# Side-chain choices in a minibinder against a DUF2249 protein

The target was a bacterial DUF2249 domain-containing protein.

Target sequence: MSQDGAKVLDVRQVPPFQRHPLIFQTFESLGAGEAMVLVNDHDPKPLYYQFAAERAGRFEWEYLEQGPEVWRVQIRRK

Starting binder sequence: SMAEELLKILKDAFGDEEIARQAVKELEKDPRRIETVLKVAKNVADDKDDVYQFVSDQMYLLGNFELGEKVKAKIGQ

All structures and effects on binding were computed, not measured, with each outcome reflecting how a structure prediction model rated the interface.

## The binder's fourth helix and the target's F17 patch

The first design carried Y60K, replacing a binder tyrosine that lay against target P16 and F17. It was predicted to bind worse than the start and could not be placed reliably on the target. In this sequence, the aromatic ring may have supplied packing that a flexible lysine could not replace.

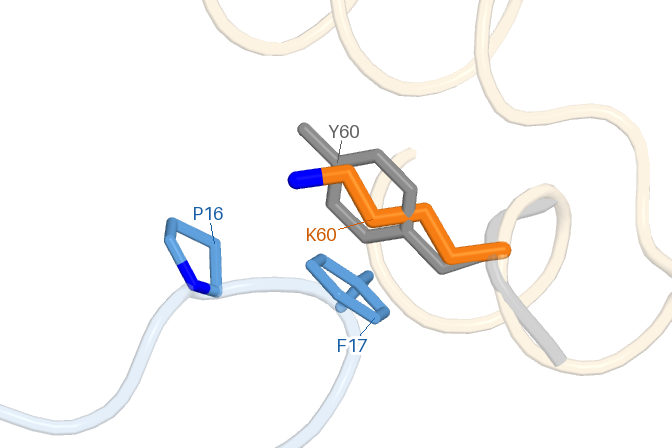
Y60K laid onto the earlier pose near target P16 and F17, with the old side chain gray, the new one orange and target residues blue. The close-ups each come from a single predicted structure, whose polar contacts are dashed; the text follows the consensus of the predictions, so the two can differ.

L61G removed the neighboring binder side chain, which rested on target H20 and P21. The score was essentially unchanged, and the start remained the current lead. Glycine only grazed target F17, suggesting that the leucine's contacts were dispensable.

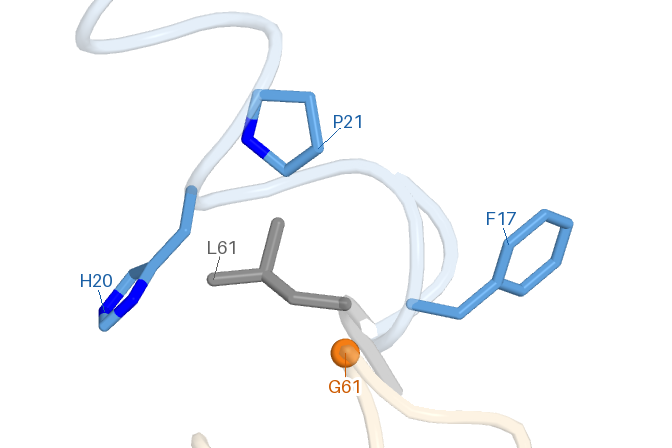
L61G with target F17, H20 and P21.

## Around the target helix from K45 to E54

The next design paired N43H in the binder's third helix with Q53I in its fourth, where the old residues touched target Y49 and H42, respectively. Together they were computed to be neutral and were not kept. Each new side chain met the same partner as before, which may explain the tie.

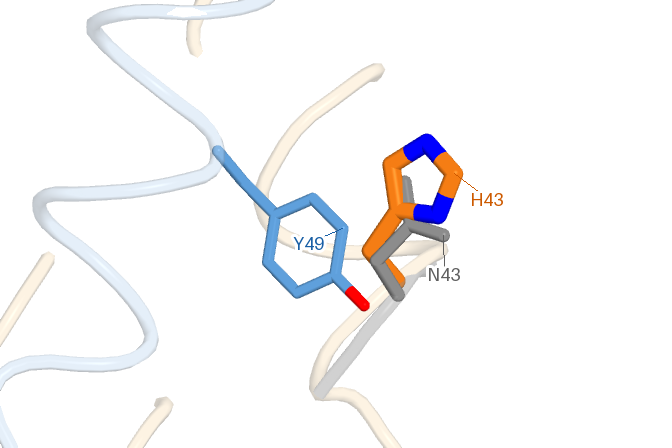
N43H beside target Y49.

D50E lengthened a binder aspartate that formed a salt bridge with target K45 and leaned on P46. This design was inferior by the score, with no dependable binding pose. Since the charge was preserved, the extra methylene may have fitted poorly.

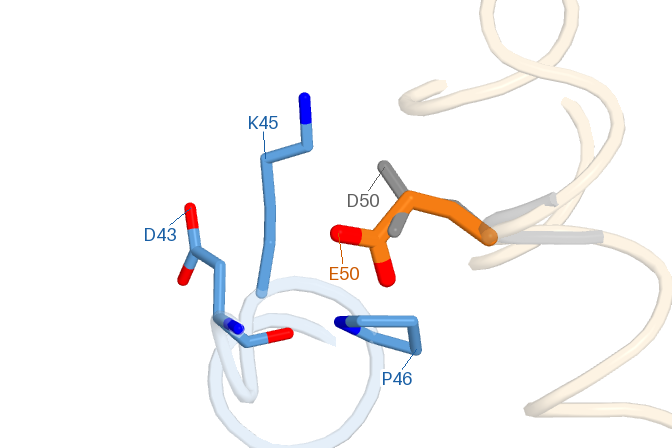
D50E laid onto the earlier pose near target D43, K45 and P46.

N43I put a branched hydrocarbon in place of the binder asparagine that met target Y49. The mutation was computed to be unfavorable, and the complex became uncertain. As histidine had been tolerated in a pair, branching near the backbone was a likelier problem than size alone.

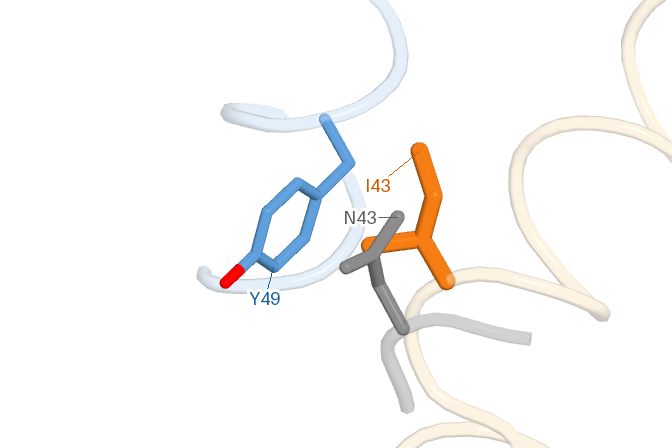
N43I beside target Y49.

In the binder's fourth helix, Q58F replaced a glutamine that brushed target H20 and Q50. The design was predicted to bind worse. No reliable pose emerged, but the rigid ring may have suited this partly polar spot poorly.

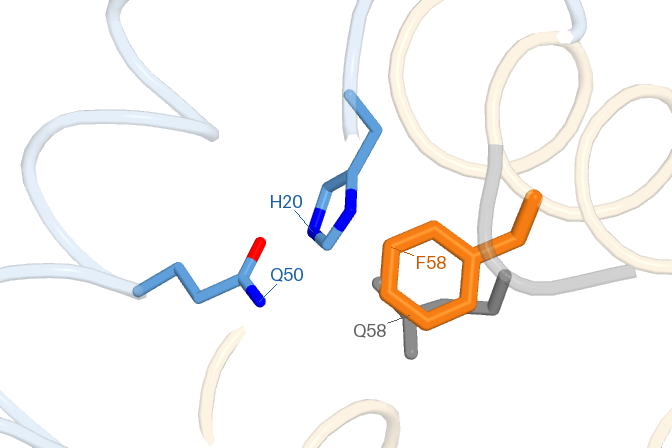
Q58F with target H20 and Q50.

K39V shortened a lysine on the binder's third helix that just reached target A53. Superior by the score, this design became the current lead. Valine touched A53 just as lightly, so the contacts did not explain the gain.

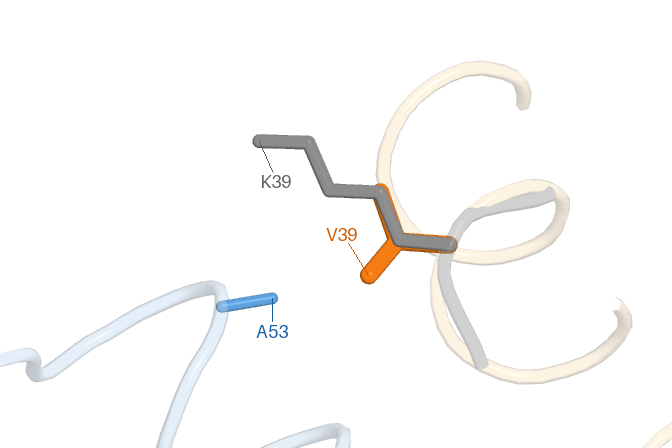
K39V near target A53.

V40S and F65M came together. Binder V40 nestled among target P46, Y49 and Q50, while F65, in the fifth helix, now only skimmed target F17. The pair was predicted to bind far worse than the current lead and gave no trustworthy pose. A small polar serine plausibly gave up important nonpolar packing, although the two effects could not be separated.

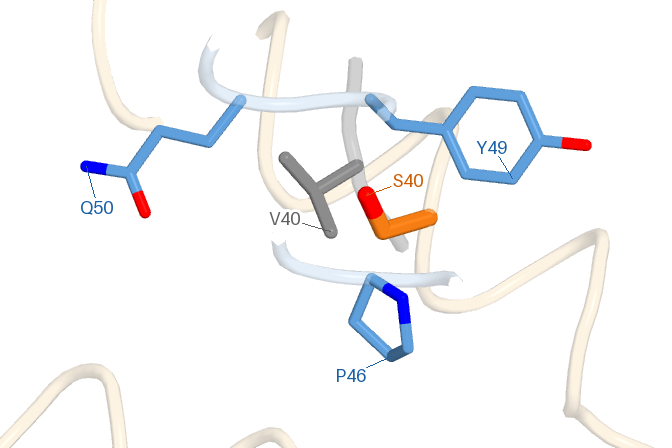
V40S with target P46, Y49 and Q50.

N43G stripped away the binder side chain lying against target Y49. On the K39V lead, it was computed to be unfavorable, leaving the binder's placement in doubt. This particular sequence may have relied on the asparagine to settle against the ring.

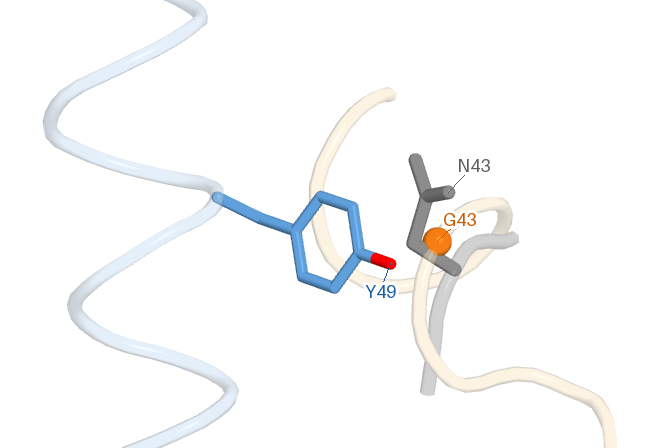
N43G beside target Y49.

Another design combined T36Y, at a third-helix threonine touching target E54, with D50K. In the current lead, binder D50 contacted target P46 without its earlier salt bridge. The result was far inferior by the score, and no convincing complex was modelled. Tyrosine may have crowded the interface, or lysine may have been repelled by target K45; neither was tested alone.

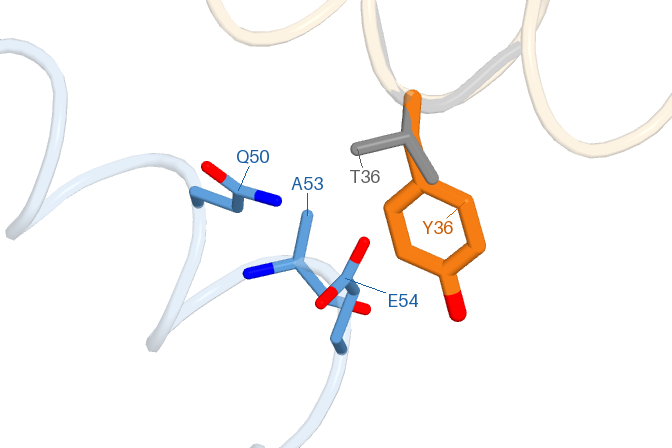
T36Y laid onto the earlier pose near target Q50, A53 and E54.

## The interface rim and target Y49 and Q50

E35H changed a glutamate on the binder's third helix that had no consistent contact with the target. The design was predicted to bind better and became the current lead, carrying E35H and K39V. Histidine also found no steady partner, but binder T36 gained packing against target Q50. The benefit was probably indirect, perhaps from a shift of the helix or less negative charge near target E54.

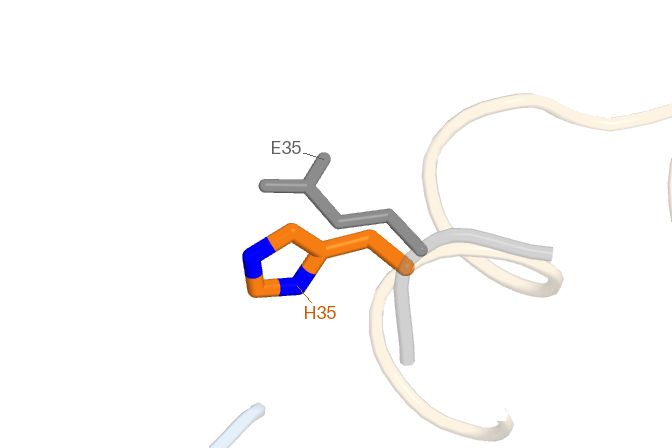
E35H, with no target residue close enough to be drawn.

N43S placed a smaller polar residue where the binder asparagine touched target Y49. It was inferior to the current lead by the score. Serine still met Y49, and binder D50 regained its salt bridge with target K45, so the contacts offered no clear reason for the decline.

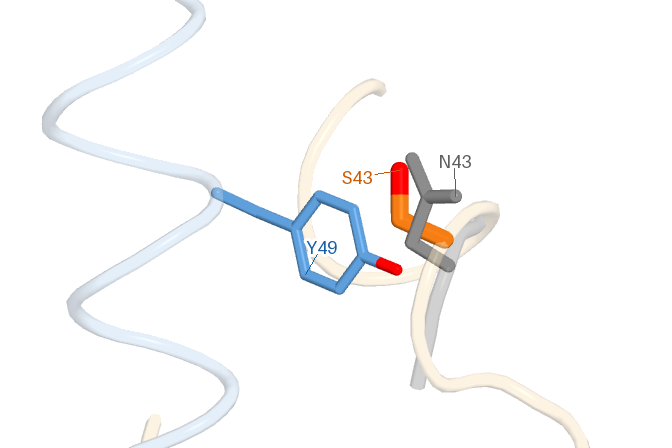
N43S beside target Y49.

N43D gave that same neighbor of target Y49 a negative charge with little change in shape. It was computed to be strongly unfavorable, and the pose was unresolved. A likely cost was drawing a carboxylate out of water to lie against an aromatic ring.

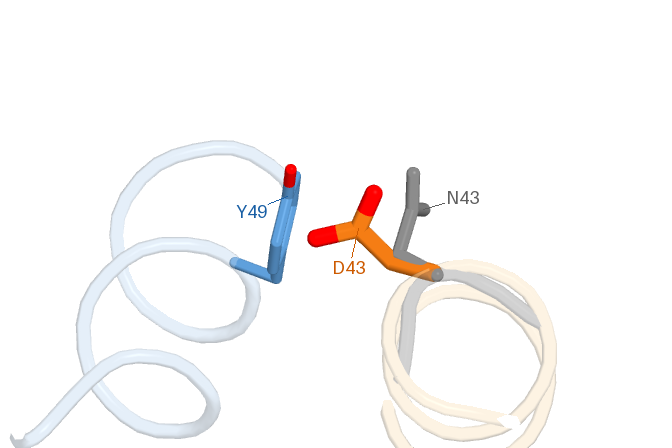
N43D laid onto the earlier pose beside target Y49.

Q58R introduced a long, positive side chain where the binder glutamine lightly touched target H20 and Q50. This design was predicted to bind worse. Arginine formed a hydrogen bond to target Q50, and binder R33 and D50 gained salt bridges with target E54 and K45, respectively. However, binder F54 lost its packing on Q50. Like phenylalanine, arginine may have been too bulky here, disturbing a fit that the added polar contacts could not make up for.

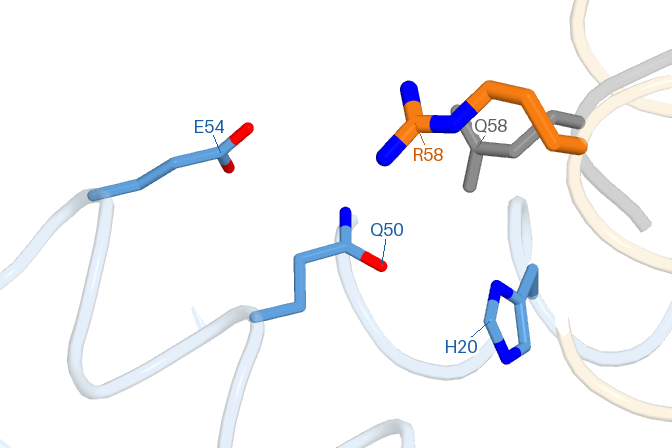
Q58R with target H20, Q50 and E54.

N43G was then made in the lead containing E35H, again removing the asparagine that rested on target Y49. The design was far superior by the score and became the current lead. Glycine only brushed target K45 and Y49, but contacts shifted widely. Binder T36 gained packing on target A53, as did binder D57 on target F17, while binder F54, Y60 and F65 lost theirs on target P46, P16 and F17, respectively. Removing the side chain may have let the binder reseat itself. Only E35H distinguished this design from the earlier N43G design, so glycine's predicted value depended on position 35.

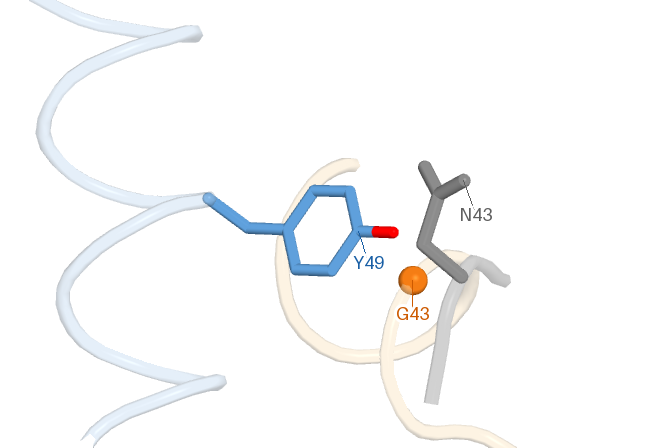
N43G beside target Y49.

## The fourth helix facing target P16 and F17

Y52A and Y60K replaced two tyrosines in the binder's fourth helix. Y52 had no persistent target contact, and Y60 now leaned only on target F17. The pair was computed to be favorable, and both mutations were kept. Binder A52 still lacked a steady partner, while K60 lay against F17, as a lysine can through its methylene chain. Binder D57 gained packing on target P16, and F65 returned to F17. Y60K may have cost less than in the starting design because the tyrosine had already lost its P16 contact, but neither mutation could be credited separately.

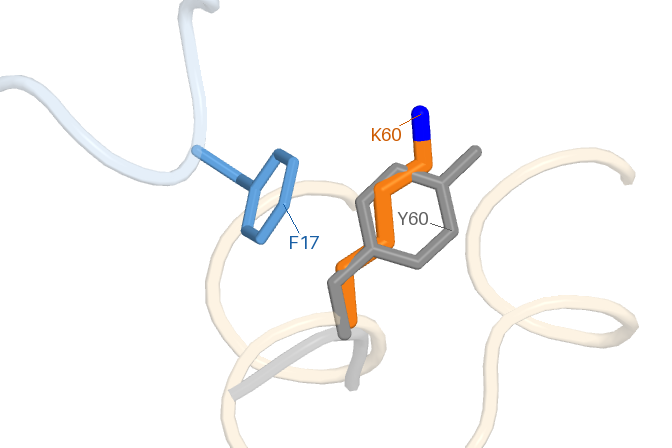
Y60K beside target F17.

## The whole interface

The best design overall carried E35H, K39V, N43G, Y52A and Y60K. It was predicted to bind far better than the start, with a confidently modelled interface.

Final binder sequence: SMAEELLKILKDAFGDEEIARQAVKELEKDPRRIHTVLVVAKGVADDKDDVAQFVSDQMKLLGNFELGEKVKAKIGQ

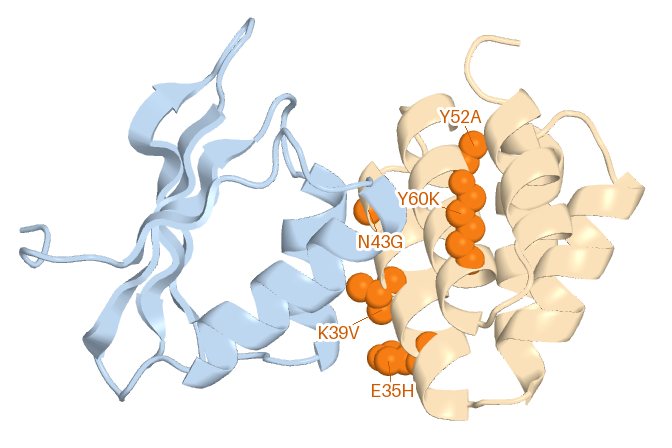
The final complex, with the target pale blue, the binder pale orange and side chains that differ from the start shown as orange spheres.

The predictions favored a binder that covered two patches on this target. Along the target helix from K45 to E54, they favored compact, largely nonpolar side chains. Binder V40 and V44 covered target P46 and Y49, and V39 met target A53. Binder T36 fitted against target Q50, A53 and E54, with a hydrogen bond to E54. A short aspartate at binder position 50 suited the spot by target P46. Glycine was best at position 43, but only with histidine at 35.

At the patch around target F17, binder D57 packed against P16 and F17 and formed a hydrogen bond to the F17 backbone. Binder K60, L61 and F65 offered hydrocarbon surface to the ring, although L61 had been dispensable in the starting design. Binder F54 linked the two patches by touching target H20 and Q50.

The predictions disfavored isoleucine, serine and especially aspartate at binder position 43, glutamate at 50, and phenylalanine or arginine at 58. They also went strongly against V40S with F65M and T36Y with D50K. Overall, they seemed to favor close fit over added salt bridges, and the value of a mutation could depend on the rest of the binder's sequence.